Researcher: The target is a DUF4286 family protein from Chitinophagaceae: MFIYNVTTYVHWSIHEAWVQWMRAERLPAIIATGCFDRFQMVRVLETDETEGPTYAVQYFSHSKDDYLRYIENYEPRLREEGRSKWGEYSISFSSLMEVVH

The starting nanobody, numbered sequentially, is: EVQLVESGGRLVRTGGSLRLSCAASGFTFSEAGMGWFRQAPGKEREVVAAILSYRGTPWHADFVKGRFTISRDNAKNTVYLQMNSLKPEDTAVYYCAALRIPPVGDVFEVIRYWGQGTQVTVSS

Modeller: All structures and effects here come from computational predictions of the interface, not from measurements.

Researcher: What does L52S/R112F do to the nanobody?

Modeller: The mutant ranks far lower. Originally, L52 in CDR2 rests against target P28, I31 and A32. R112 in CDR3 forms a salt bridge with target D37 and hydrogen-bonds to the backbone of target I31 and F36. Serine offers less nonpolar surface and phenylalanine cannot make those polar bonds, but no reliable pose emerges and either edit could be responsible.

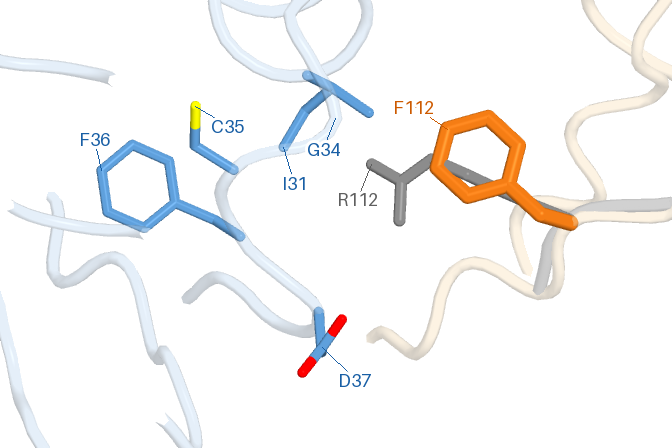
R112F overlaid on the earlier pose near target I31, F36 and D37, with the old side chain gray, the new one orange and target residues blue. Only one of the repeated predictions is pictured each time, with dashes for its possible hydrogen bonds; the text follows the consensus of the predictions, so the two can differ.

Researcher: And L52V/E109D?

Modeller: Predicted affinity decreases. Both side chains shorten, which may loosen binder 52 from the target's nonpolar patch and binder 109 from target R38. The mutant's placement is uncertain, so this is inference.

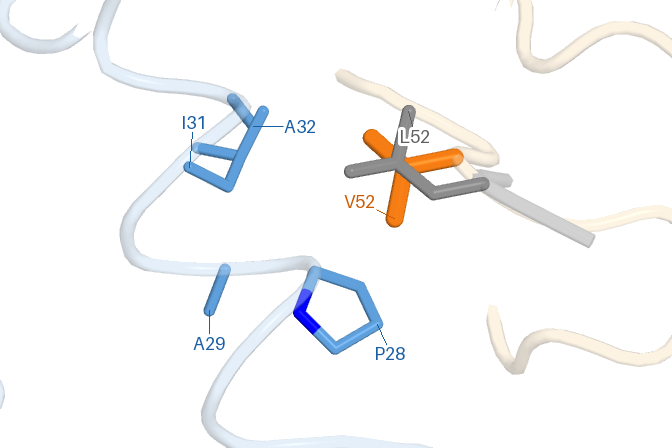
L52V beside target P28, A29, I31 and A32.

Researcher: How does W59E in CDR2 fare?

Modeller: It ranks worse. The tryptophan lies against target A29 and R77. Glutamate could in principle pair with that arginine, but no dependable pose supports this, and losing the broad ring probably costs packing.

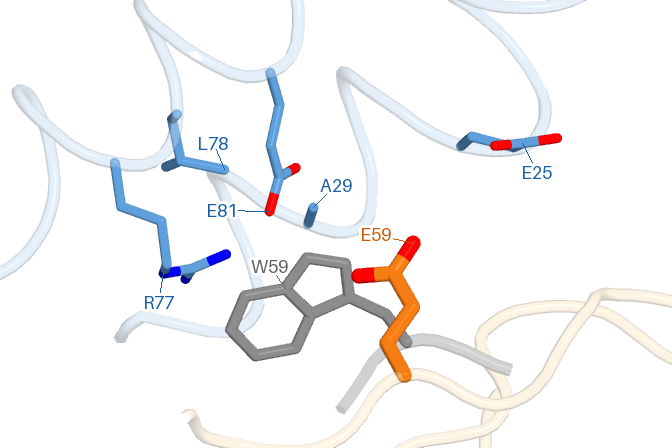
W59E near target E25, A29, R77, L78 and E81.

Researcher: What about I101L in CDR3?

Modeller: It is predicted to weaken binding. Binder I101 touches target F39. Leucine is similarly hydrophobic but branches differently, so shape may matter, though the new contacts are unresolved.

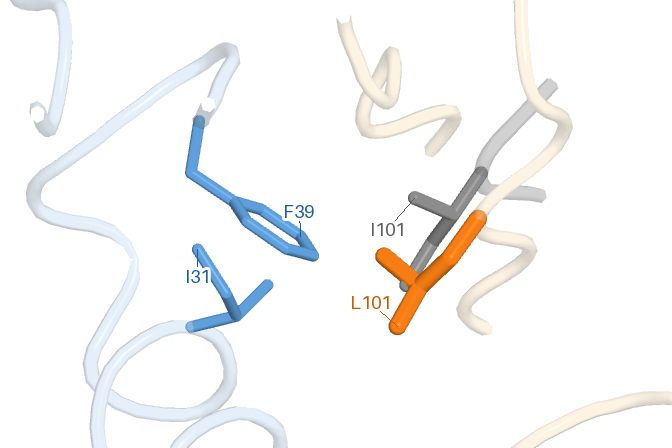
I101L beside target I31 and F39.

Researcher: And I101V/F108P?

Modeller: The predicted effect is negative. Both original residues contact target F39, and binder F108 also hydrogen-bonds to it, backbone to backbone. Proline lacks an amide hydrogen and restricts the chain, so it could disturb that pairing. There is no trustworthy pose, and the valine may contribute too.

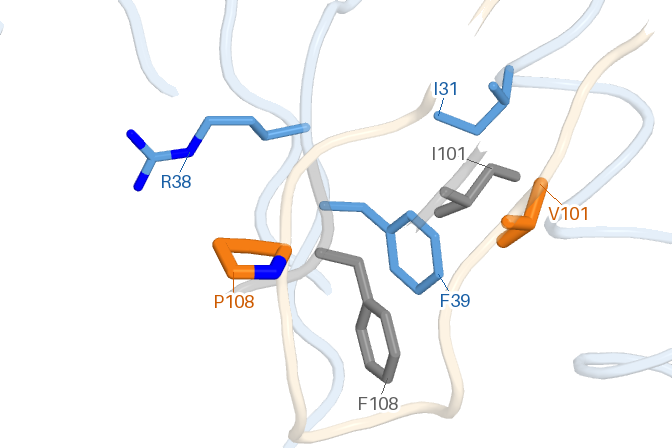
I101V/F108P near target I31, R38 and F39.

Researcher: What does F108I do alone?

Modeller: It ranks lower. Isoleucine can still make backbone hydrogen bonds, which suggests that the aromatic ring against target F39 matters in itself. The mutant cannot be placed well enough to check.

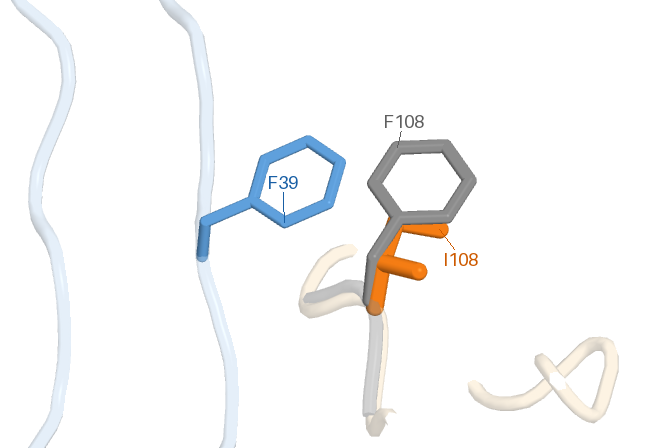
F108I beside target F39.

Researcher: And the pair F108I/E109Y?

Modeller: That ranks far lower, so the starting sequence remains the working design. Besides losing the ring at 108, the binder trades an acid beside target R38 for a bulky neutral residue. That plausibly adds to the penalty, although the geometry is uncertain.

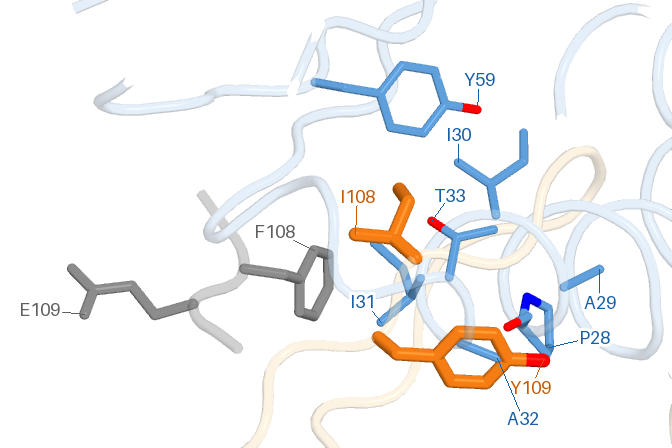
F108I/E109Y overlaid on the earlier pose, with target P28 through T33 and Y59.

Researcher: What happens with V110Y?

Modeller: Predicted affinity decreases sharply. Binder V110 sits against target I31 and D37 and shares a backbone hydrogen bond with the latter. No convincing pose results, perhaps because tyrosine is too large to let the backbones meet.

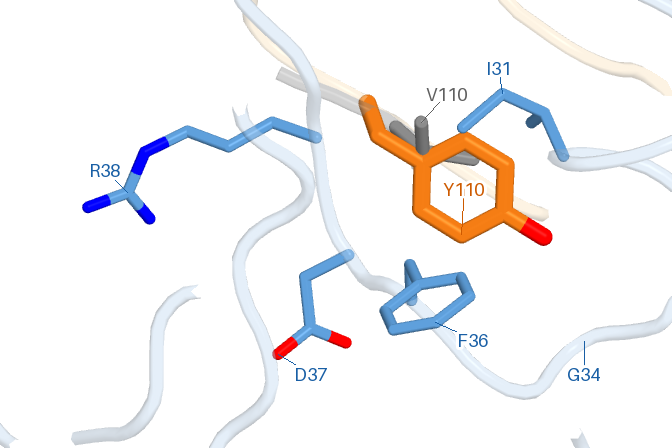
V110Y near target I31, G34, F36, D37 and R38.

Researcher: What about G33M in CDR1?

Modeller: It ranks higher and becomes the working design. Glycine makes no consistent target contact, whereas methionine reaches target P28 and A32. Binder L52 exchanges target A32 for E25, and binder R112 loses its hydrogen bond to target I31. The added nonpolar packing on the helix seems to outweigh those losses.

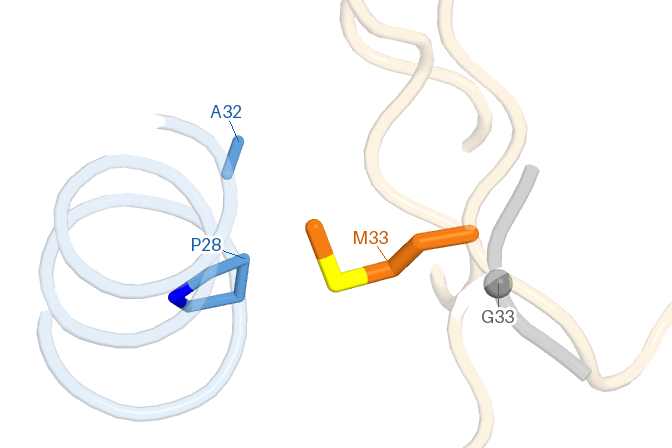
G33M beside target P28 and A32.

Researcher: How does I101A fare on that background?

Modeller: The ranking is essentially unchanged, and I101 stays. Isoleucine here touches target I31 and F39. Alanine keeps only F39, while binder M33 picks up target I31, which may compensate.

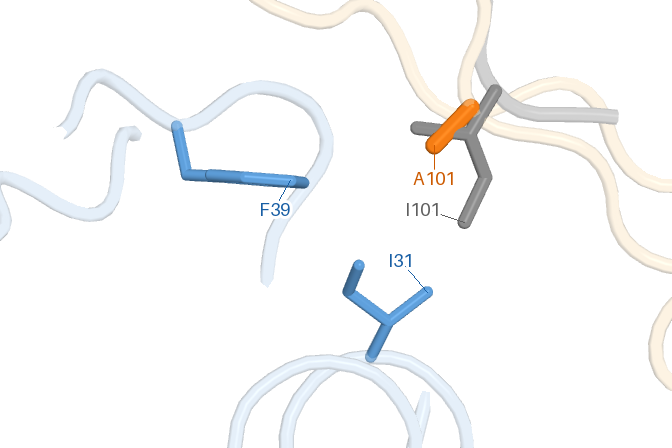
I101A beside target I31 and F39.

Researcher: And R55W in CDR2?

Modeller: The predicted effect is strongly negative. Binder R55 has no persistent target contact and the mutant has no reliable pose, so the contacts do not explain this.

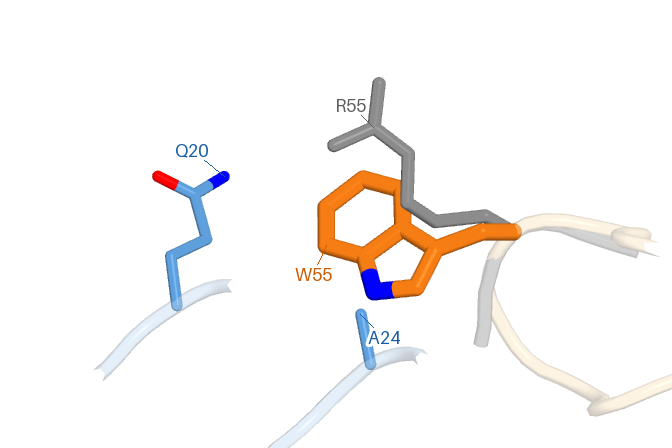
R55W with target Q20 and A24.

Researcher: What does M33R/V107G do?

Modeller: It ranks worse. Arginine at 33 keeps target P28 but loses A32. Binder V107 leans on target Q40, whereas glycine only grazes that strand. Target R38 gains a salt bridge with binder E109 and a hydrogen bond from binder V104's backbone, but these apparently do not repay the lost packing. The two edits' shares are unknown.

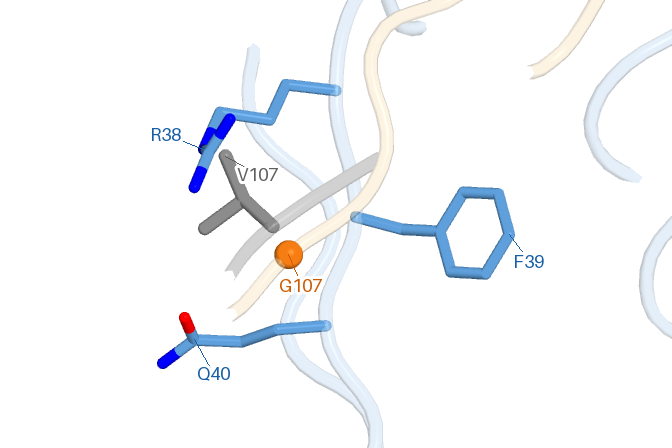
V107G near target R38, F39 and Q40.

Researcher: What about P103L/F108Y?

Modeller: Predicted affinity increases greatly, and both edits join G33M in the working design. Tyrosine preserves the backbone hydrogen bond and packing with target F39, consistent with an aromatic preference at 108. Binder 103 makes no steady contact before or after, while binder V107 gains contact with target R38. These modest changes do not explain so large a gain, and neither edit can be credited alone.

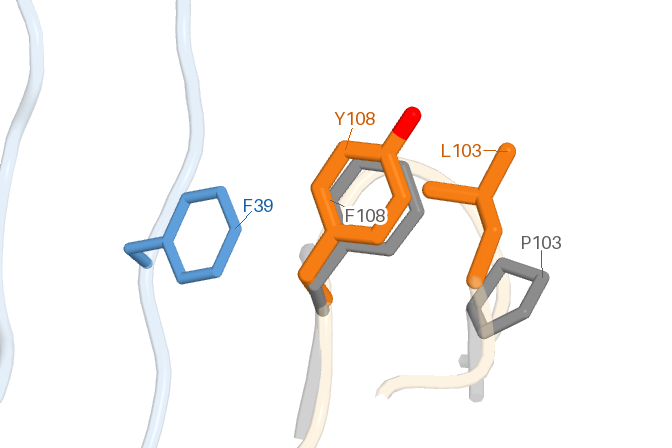
P103L/F108Y with target F39.

Researcher: And R112Y?

Modeller: It ranks lower. Like arginine, tyrosine touches target G34 and hydrogen-bonds to the backbone of target F36, and it adds a bond to the backbone of target I31. However, the salt bridge with target D37 disappears, suggesting that the charge is worth more than the extra bond.

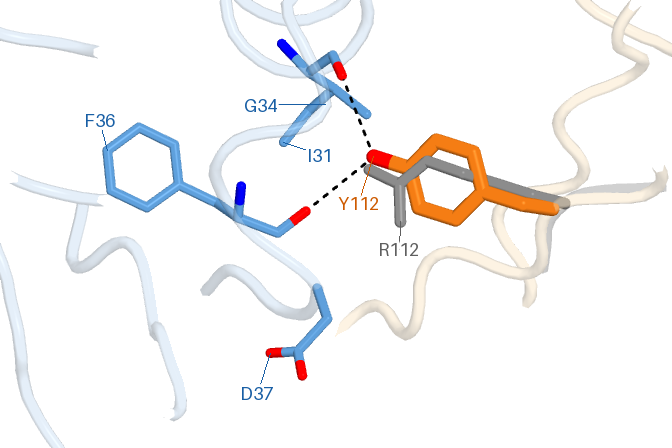
R112Y near target I31, G34, F36 and D37.

Researcher: How about R112N?

Modeller: It ranks far worse. The short, neutral asparagine keeps none of arginine's contacts with target G34, F36 and D37. A new hydrogen bond from binder V47's backbone to target Y74 does not make up for them. Both reach and charge appear to count at 112.

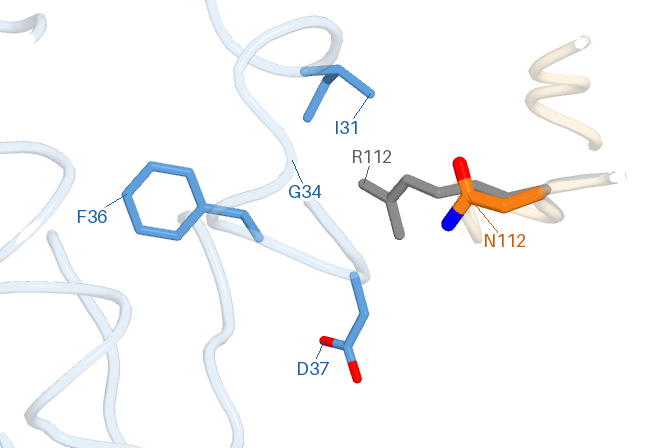
R112N near target I31, G34, F36 and D37.

Researcher: What does W59E do in the current working design?

Modeller: It is again predicted to weaken binding. The ring's contacts with target A29 and R77 vanish, and glutamate sits against target E25, where like charges probably repel. Binder H60 also loses its backbone hydrogen bond to target R77.

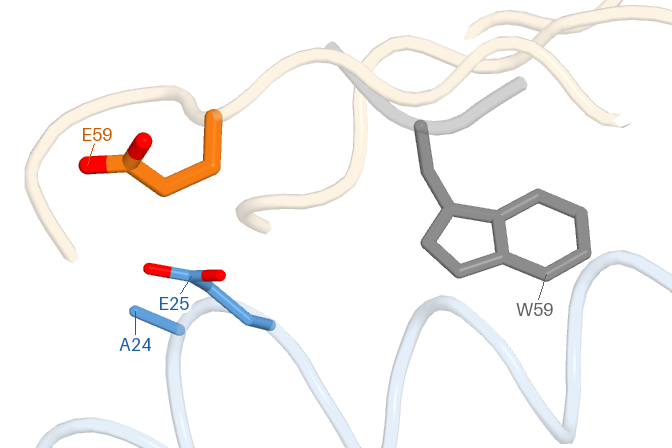
W59E near target A24 and E25, with the earlier binder overlaid on the new pose.

Researcher: And V110T?

Modeller: Predicted affinity decreases steeply. Threonine is nearly valine's shape but replaces a methyl with a hydroxyl, so bulk cannot be the whole story at 110. The spot against target I31 and D37 probably needs a side chain both compact and nonpolar, though no firm pose confirms it.

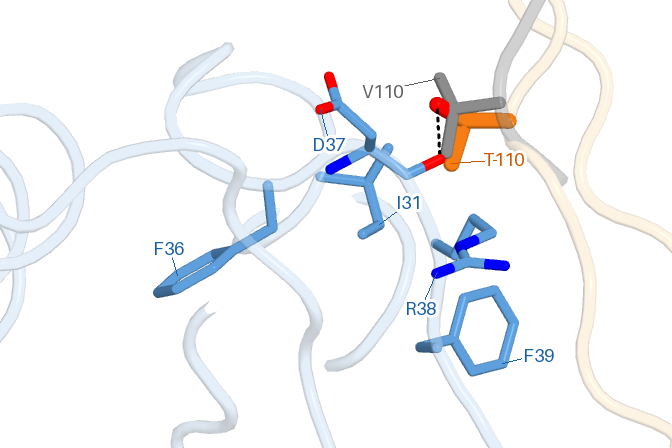
V110T near target I31 and F36 through F39.

Researcher: What about L99I in CDR3?

Modeller: The predicted effect is positive, and the edit is carried forward. Leucine only brushes target I31 and A32, and isoleucine brushes just I31. Binder V107 also loses contact with target Q40. The contacts do not account for the gain; an effect of branching on loop shape is one possibility.

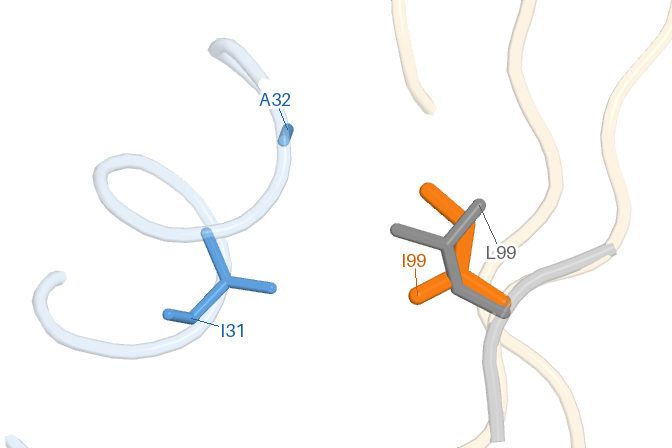
L99I beside target I31 and A32.

Researcher: And I99F/V110N?

Modeller: It ranks far lower. Asparagine puts a polar group where valine meets target I31 and D37, echoing V110T, while phenylalanine adds bulk near target I31. The complex is too uncertain to interpret, and either edit may contribute.

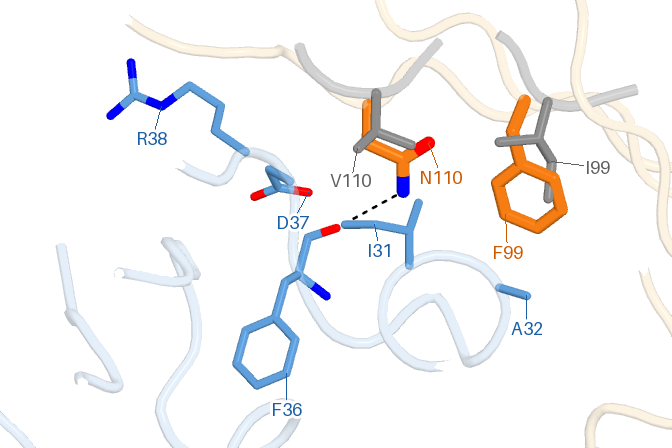
I99F/V110N near target I31, A32, F36, D37 and R38.

Researcher: Which design ranks best overall?

Modeller: G33M/L99I/P103L/F108Y, which ranks far higher than the start and has a confidently predicted interface: EVQLVESGGRLVRTGGSLRLSCAASGFTFSEAMMGWFRQAPGKEREVVAAILSYRGTPWHADFVKGRFTISRDNAKNTVYLQMNSLKPEDTAVYYCAAIRIPLVGDVYEVIRYWGQGTQVTVSS

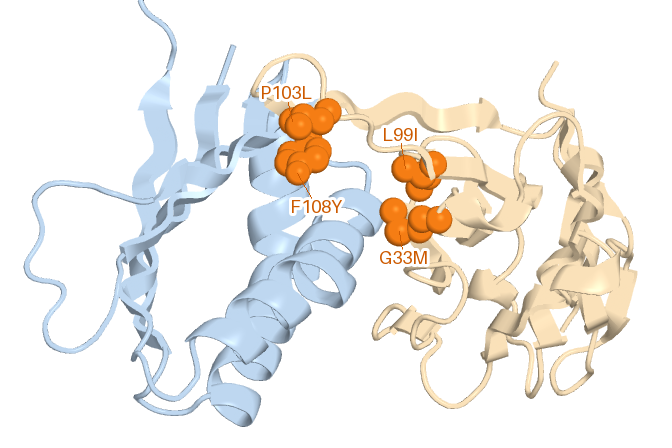
The whole final complex, with the target pale blue, the binder pale orange and the side chains of G33M/L99I/P103L/F108Y as orange spheres.

Researcher: What does this target want from a binder?

Modeller: The predictions favor a CDR3 that pairs its backbone with the target strand at D37 and F39. That goes with an aromatic residue at binder 108, a compact nonpolar valine at 110, and an arginine at 112 to reach target D37. Binder V107 and E109 lie against target R38. Isoleucine is preferred over leucine at 99, and L103 with Y108 is supported only as a pair.

Over the target helix around P28 to A32, they favor hydrophobic cover from binder M33, L52 and W59. The framework extends this surface, with binder V47 against target A32, T33 and Y74, binder E44 against target R69, and binder H60 and D62 bonding to target R77.

They disfavor an acid at binder 59, bulky or polar residues at 110, neutral replacements at 112, loss of the ring at 108, and tryptophan at 55. Shortening L52 also looks unfavorable, though it occurs only alongside other edits. Binder 101 tolerates alanine with M33 present, yet leucine there ranks lower in the starting design, so even a conservative swap needs checking.